# An antibody Fv against elongation factor Tu domain 2

## The starting interface

The starting design was an antibody Fv whose heavy-chain loop CDR-H3 lay against the strands of its target, domain 2 of elongation factor Tu from *Anaerocolumna aminovalerica*. All structures and changes in binding described here were predicted by computer, and none was measured in the laboratory.

Target sequence: MGIFNIFSKKEDISELGKYAFEMQIDDIFSLIPTGVVLVGIIRKGKIHTNSDIMIIDKNGKILHKKIVSAMEQFYKPVSFAKKGQAVAIKLDNITKEEINIGNYIVIE

Starting design: VH: QVQLQQSGGGSVKPGGSLKLSCSASGFTINFFTMSWVRQTPEKRLEWVASMDQDGDILYPDTVKGRFTISRDTVKNIVYLQMSSLRSEDTAMYYCVRDYFVIAYWGQGTTVTVSS VL: DVLLTQTPLSLPVSLGEQASISCRSSQSLLDSNGIASLEWYLQKPGQSPKLLIYKTGNRASGVPDRFSGSGSGTDFTLKISRVEAEDLGIYYCFQGNGGPLTFGGGTKLEIK

Backbone model:
Amino acid sequence: MGIFNIFSKKEDISELGKYAFEMQIDDIFSLIPTGVVLVGIIRKGKIHTNSDIMIIDKNGKILHKKIVSAMEQFYKPVSFAKKGQAVAIKLDNITKEEINIGNYIVIE
Amino acid sequence: QVQLQQSGGGSVKPGGSLKLSCSASGFTINFFTMSWVRQTPEKRLEWVASMDQDGDILYPDTVKGRFTISRDTVKNIVYLQMSSLRSEDTAMYYCVRDYFVIAYWGQGTTVTVSS
Amino acid sequence: DVLLTQTPLSLPVSLGEQASISCRSSQSLLDSNGIASLEWYLQKPGQSPKLLIYKTGNRASGVPDRFSGSGSGTDFTLKISRVEAEDLGIYYCFQGNGGPLTFGGGTKLEIK
Repeated sequence: MGIFNIFSKKEDISELGKYAFEMQIDDIFSLIPTGVVLVGIIRKGKIHTNSDIMIIDKNGKILHKKIVSAMEQFYKPVSFAKKGQAVAIKLDNITKEEINIGNYIVIE
Repeated sequence: QVQLQQSGGGSVKPGGSLKLSCSASGFTINFFTMSWVRQTPEKRLEWVASMDQDGDILYPDTVKGRFTISRDTVKNIVYLQMSSLRSEDTAMYYCVRDYFVIAYWGQGTTVTVSS
Repeated sequence: DVLLTQTPLSLPVSLGEQASISCRSSQSLLDSNGIASLEWYLQKPGQSPKLLIYKTGNRASGVPDRFSGSGSGTDFTLKISRVEAEDLGIYYCFQGNGGPLTFGGGTKLEIK
């Protein structure tokens, strides 16, 4: 029972891809006129405003490629967020209907 | 599925103490801001405590020094310890997860402070 | 602290009428991106408050399109185009600009 149990790291999608950033999407909110806010907990890595990201499904299929237009934590704009934090990530020019809860935001 | 299950309310005399509990399921409390919001008999909503994901705490002046928010991250429970209670503290107390919006409210716990 | 002032405190309506509720903030609620984090909540009898509108004009999931929100940084309005019986209750505006969280005083929507 050491602290290096390889199988204890299977709580994310790491088997499907070799991503530097991973966040599961826990909630989705529409933002008028065209956009969404995606809320989740960062499982791996860091993310900045203007990061290039992908949205993937649970099987690793790439659904969208987008740029982070803004981020928010507790009603305040932030410029970055990291592993262990919840964050609200704004994406432009995409609708809530194009994304599902349980999709992931990743960065290669 | 996110749920907030509250307990611990009741009636006390002025100057008394109560500890409210809020058991969270479907998420881990230490990754979000957890807050307590109360509703007075006049139906006003008042924020009374917050603890953010870093454990930093904020209170309004109306309860500062008398109320203490705390958490048990193993049991996934948020607490509100209330001391030196006054009749003005009579309210329905809600535990909420408060991050982007207040999307998740507990069912409420009644606290009555009267002689 | 940000003070939110709601008017009216009580709004009697007939079913099918339009209702309009005002919320004024003592300070601008615009962030550095020009977005105001003003929310509206409805508390139906016997229930916890539920989110209706966030970021001034965005409807929460499941909220009918007869609800609309608008605002200008300090002056915000919630409109209900045709009031239905399920819309009755107390409406609250809310702001949480990273500091003290504040609610408006509430507007009770009730049948005339």

Residues are numbered sequentially along each chain, without a standard antibody scheme.

VH F100 packed against target F29, V37, V39, E72 and A88, while VH F31 and F32 covered target I41. The target loop carrying F74 and Y75 met both chains, with VH D98 hydrogen-bonded to Y75. VL CDR-L2 lay along target L31 and I32, and VL K55 formed a salt bridge with target E72.

Each design was made from the best one so far, called the baseline, and compared with it.

## CDR-H3 and the light-chain loops

The first design combined F to H at position 100 and I to F at position 102 of VH. The predicted result was a large loss of binding, and the model could not place the binder reliably. Histidine may have been too polar for the patch around target F29, V37 and V39, or phenylalanine too bulky for a position that had only grazed target Y75. The two effects could not be separated.

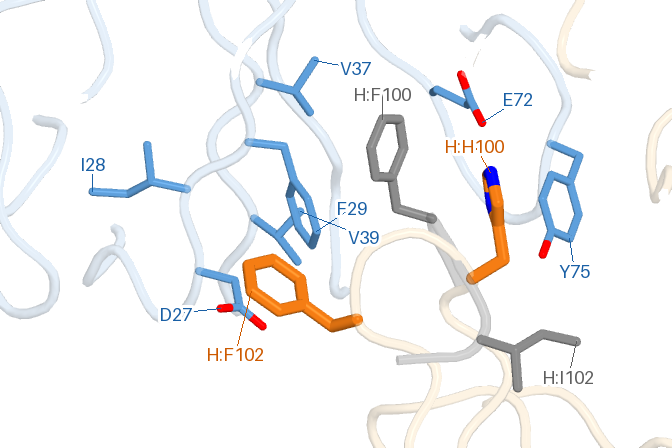
VH F to H at position 100 and I to F at position 102, laid onto the earlier pose near target F29, V37, V39, E72 and Y75, with old side chains gray, new ones orange and target residues blue. Only one of the repeated predictions is pictured each time, with dashes for its possible hydrogen bonds; some don't hold up in repeat predictions, and the text doesn't count them.

Changing N to Y at position 33 of VL kept predicted affinity near the baseline. Asparagine had only brushed target A70 and P77, whereas the larger ring packed on A70 and K90. VL E39 gained a hydrogen bond to target Y75, but packing on Y75 and P77 was lost elsewhere, so the changes may have cancelled out.

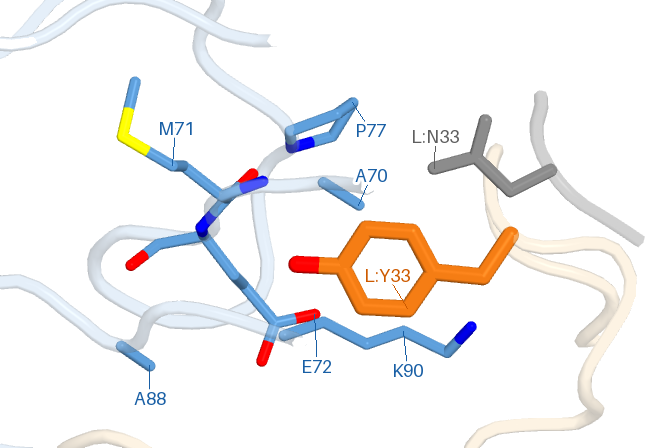
VL N to Y at position 33, with target A70, P77 and K90.

With F to Y at position 100 of VH and G to M at position 98 of VL, the binder was predicted to hold the target about as before. Tyrosine kept the packing partners of phenylalanine, suggesting that the site had room for a hydroxyl group. Methionine made no lasting contact, where glycine had skimmed target F74, Y75 and K76.

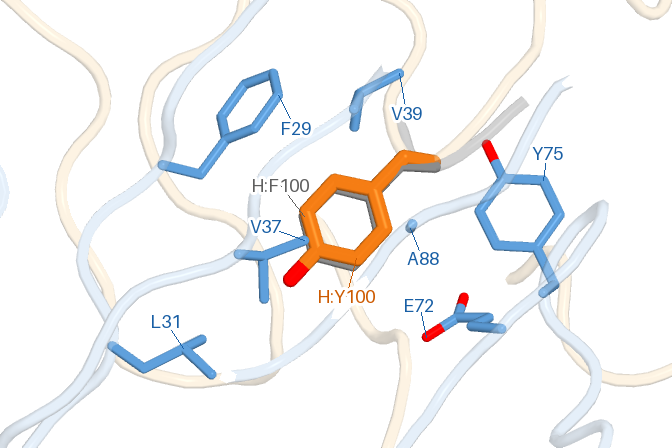
VH F to Y at position 100, with target F29, V37, V39, E72 and A88.

## The loops surrounding CDR-H3

In a word, the prediction for Q to W at position 53 of VH was neutral. Glutamine in this CDR-H2 position had packed on target Q85 and hydrogen-bonded to the backbone of A86. Tryptophan exchanged both for packing on Q73.

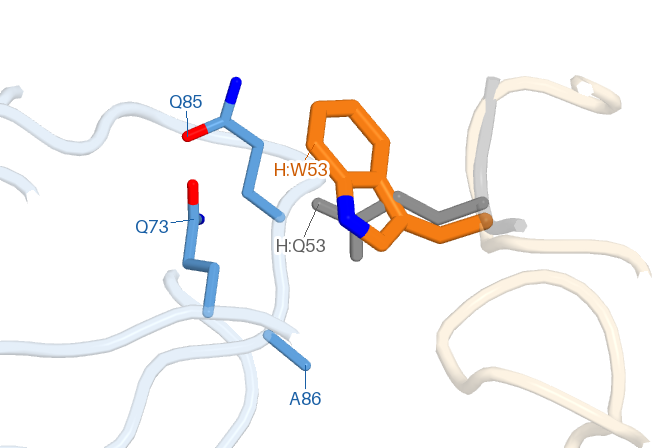
VH Q to W at position 53, with target Q73, Q85 and A86.

The next design paired F to N at position 31 of VH with G to S at position 98 of VL, and the result was a loss in predicted binding. Asparagine still touched target I41 but no longer G84, and a small polar group probably covered this nonpolar spot less well. Serine found no stable partner. Either edit could have contributed.

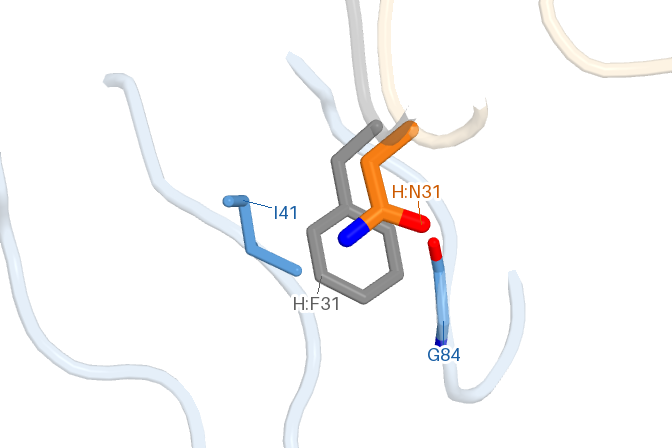
VH F to N at position 31, with target I41 and G84.

Changing G to A at position 57 of VL left predicted affinity about level with the baseline. Both residues made only glancing contact with target I32.

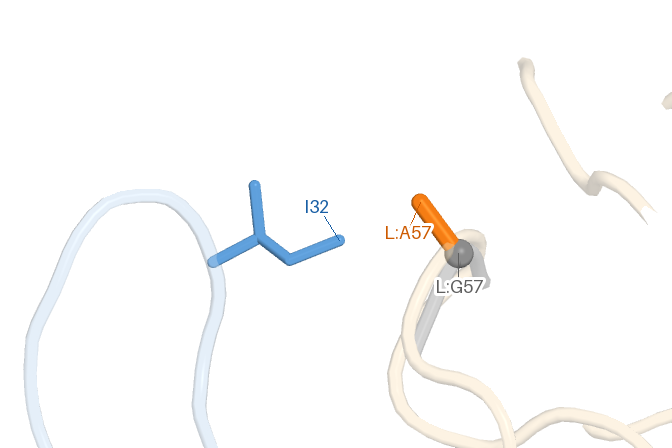
VL G to A at position 57, with target I32.

With G to N at position 98 of VL alone, the binder was predicted to bind more loosely. Asparagine lost glycine's light contact with the target loop, and VL D31 left target P77. Both kinds of loss had also occurred in neutral designs, so the contacts did not explain the decline.

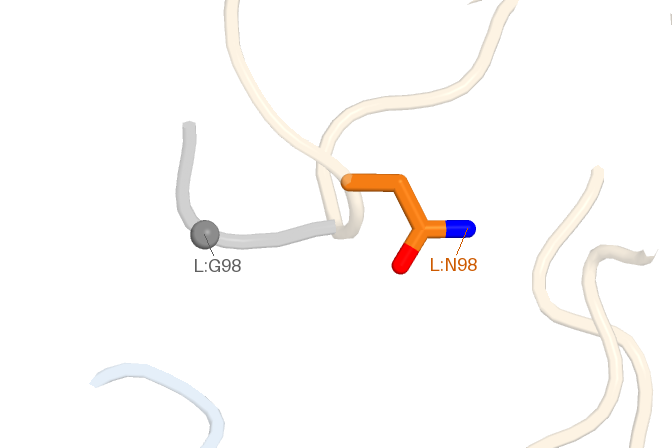
VL G to N at position 98, with the old binder laid onto the new pose and no target residue close enough to draw.

The computed verdict on K to R at position 55 of VL was worse. Arginine kept the salt bridge to target E72 and the packing on L31, but other binder residues lost packing on target Y75, P77 and Q85. Its broader charged group may have disturbed the surrounding fit.

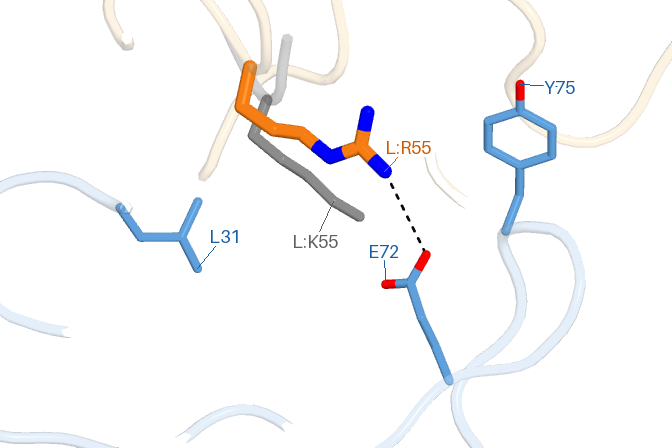
VL K to R at position 55, with target L31, E72 and Y75.

Changing Q to S at position 53 of VH gave a gain in predicted binding, and this design became the baseline. Serine gave up the contacts with target Q85 and A86 and formed no lasting replacement, leaving the gain unexplained by contacts. Together with the tryptophan result, this suggested that glutamine's hydrogen bond had been dispensable.

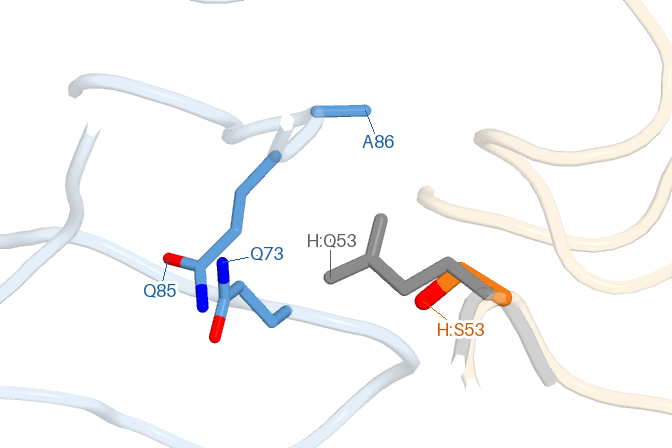
VH Q to S at position 53, with target Q73, Q85 and A86.

## CDR-H3 and its neighbors

Against the baseline now carrying VH S53, V to P at position 101 of VH lowered predicted affinity. Proline packed on target F29 as valine had, but the binder shifted. It gained hydrogen bonds to target Y75, Q85 and A86, while losing one to D27 and packing on S30 and L31. Proline restricts the backbone, which may have favored a less suitable pose in this setting.

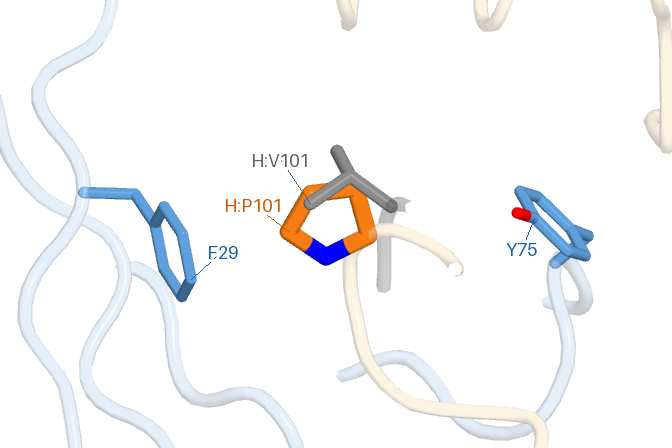
VH V to P at position 101, with target F29 and Y75.

With D to Y at position 98 of VH, the binder was predicted to bind more tightly, and the edit was carried forward. Aspartate had packed on target F74 and Y75 and hydrogen-bonded to Y75. Tyrosine kept that packing, added Q73, and hydrogen-bonded to E72 and the backbone of F74 and Y75. Next door, VH Y99 gained contacts with target D26 and G40. A long aromatic side chain with a hydroxyl group appeared well suited to a site offering both rings and an acid.

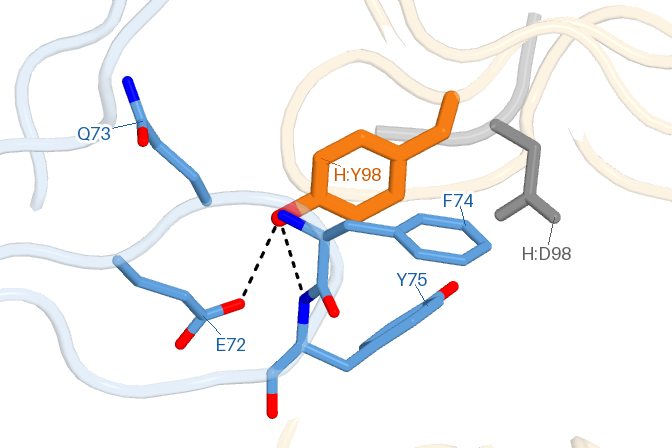
VH D to Y at position 98, with target E72, Q73, F74 and Y75.

For F to N at position 31 of VH, this time alone, the prediction was much worse. Asparagine still reached target I41, but the pose moved. VH T33 left target F74, and VH Y98 lost its hydrogen bonds to the loop's backbone. A new salt bridge from VH R97 to target D27 did not compensate. The phenyl ring had probably helped hold the binder in place.

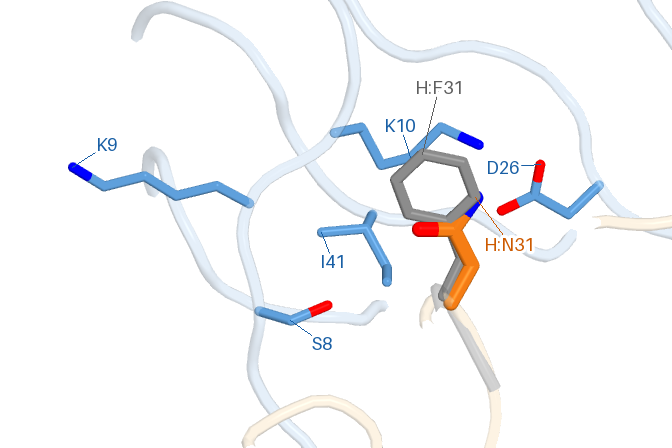
VH F to N at position 31, with the old binder laid onto the new pose near target D26 and I41.

Tested on the current baseline, G to A at position 57 of VL gave parity in predicted binding. The added methyl group again did little more than graze target I32.

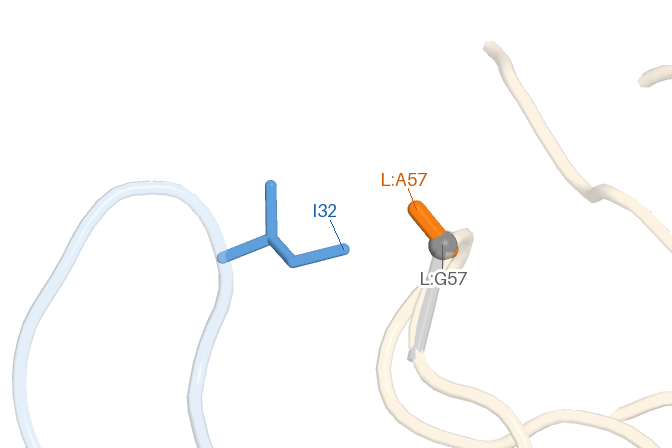
VL G to A at position 57, with target I32.

Combining F to N at position 31 and F to Y at position 100 of VH sharply lowered predicted affinity. Tyrosine kept the existing packing and added target L31. However, the binder shifted, with VH F32 leaving target I41 and VH T33 leaving F74. The resemblance to the design with VH N31 alone pointed to that edit as the likely cause.

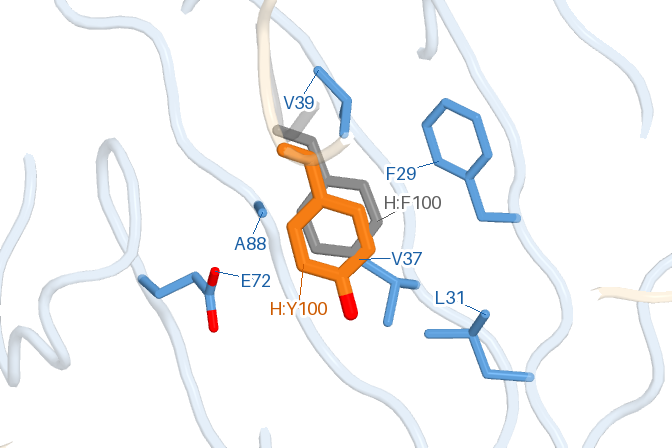
VH F to Y at position 100, with target F29, L31, V37, V39, E72 and A88.

With F to Y at position 100 and V to P at position 101 of VH, the binder was predicted to bind more tightly, and both edits entered the baseline. Each position kept its packing partners. Elsewhere, VH F31 gained a backbone hydrogen bond with target A86, VH F32 packed on A86, and VH D54 formed a salt bridge with target K82. VH Y98 gave up its bonds to the loop's backbone.

Neither edit could be credited alone. Proline had been unfavorable before tyrosines occupied VH positions 98 and 100, so its effect probably depended on its neighbors.

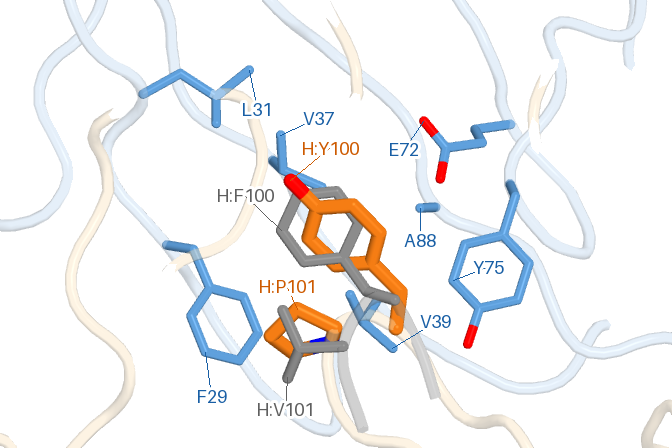
VH F to Y at position 100 and V to P at position 101, with target F29, V37, V39, E72 and A88.

## The target loop at F74 and Y75

The prediction for Y to L at position 98 of VH together with S to Q at position 32 of VL was far worse. Leucine packed on target Y75 but lost F74 and could not hydrogen-bond to E72. VL D31 came close to that like-charged glutamate, and the salt bridge to target K82 disappeared. Glutamine lost serine's marginal contact with target P77. The VH edit seemed the likelier cause, although it was not isolated.

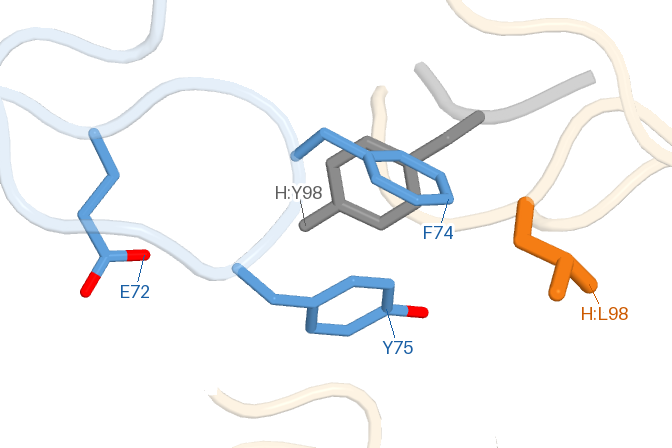
VH Y to L at position 98, with target E72, F74 and Y75.

Changing G to W at position 96 of VL produced a loss in predicted binding. Glycine had hardly touched target Y75, whereas tryptophan packed on Y75 and K76. The added contact did not account for the loss, though the large ring may have strained CDR-L3.

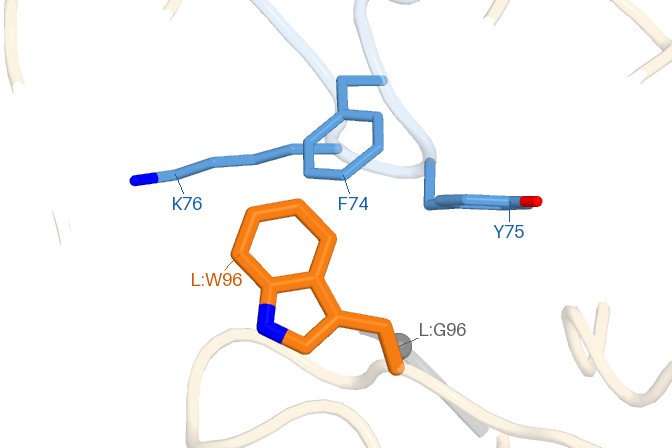
VL G to W at position 96, with target F74, Y75 and K76.

Changing Y to T at position 98 of VH greatly lowered predicted affinity. Threonine only brushed target F74 and lost E72 and Y75. As in the leucine design, VL D31 approached target E72 and the salt bridge to K82 broke. A hydroxyl group on a short side chain apparently could not replace tyrosine's reach and flat surface.

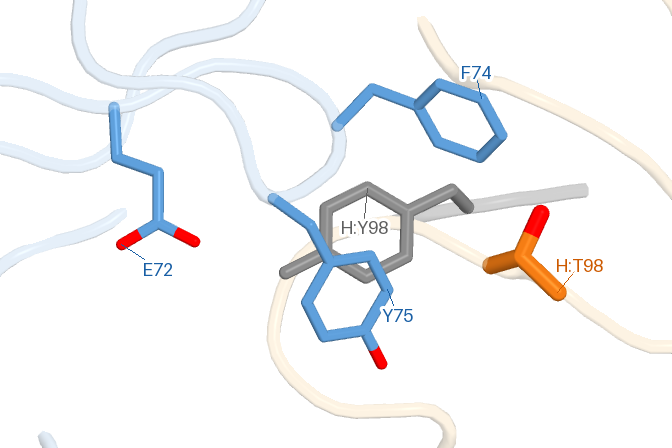
VH Y to T at position 98, with target E72, F74 and Y75.

## The whole interface

The best design carried four VH edits: Q to S at position 53, D to Y at position 98, F to Y at position 100 and V to P at position 101. VL was unchanged. It was predicted to bind far better than the start, with a confidently modelled interface.

Final design: VH: QVQLQQSGGGSVKPGGSLKLSCSASGFTINFFTMSWVRQTPEKRLEWVASMDSDGDILYPDTVKGRFTISRDTVKNIVYLQMSSLRSEDTAMYYCVRYYYPIAYWGQGTTVTVSS VL: DVLLTQTPLSLPVSLGEQASISCRSSQSLLDSNGIASLEWYLQKPGQSPKLLIYKTGNRASGVPDRFSGSGSGTDFTLKISRVEAEDLGIYYCFQGNGGPLTFGGGTKLEIK

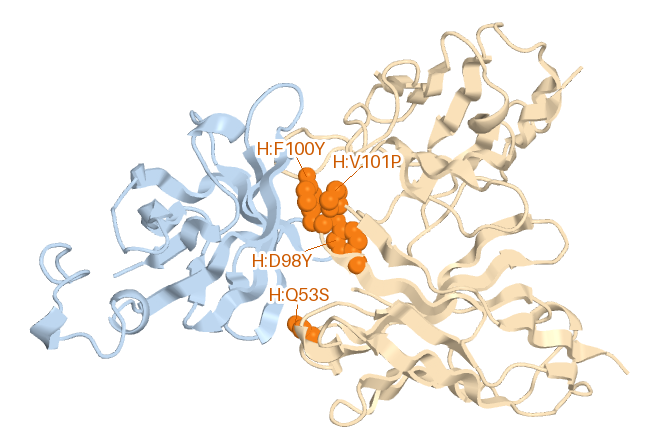
The final complex, with the target pale blue, the binder pale orange and side chains that differ from the start as orange spheres.

The predictions favored aromatic side chains at the main VH contacts. Position 98 called for tyrosine, packing on target F74 and Y75 while hydrogen-bonding to E72. Position 100 accepted phenylalanine or tyrosine over target F29, V37, V39 and A88, and position 31 favored phenylalanine against target I41. VH Y99, never varied, lay between these sites on target D26, V39, G40 and A86.

Around this core, the predictions preferred a small serine at VH 53 and lysine over arginine at VL 55, opposite target E72. Proline at VH 101 was favored only in company with tyrosines at 98 and 100.

They argued against asparagine at VH 31, shorter nonaromatic residues at VH 98, and histidine at VH 100 paired with phenylalanine at 102. In CDR-L3, glycine was preferred to tryptophan at VL 96 and to asparagine at VL 98. Enlarging residues that only grazed the target brought no predicted gain, even when it added contacts.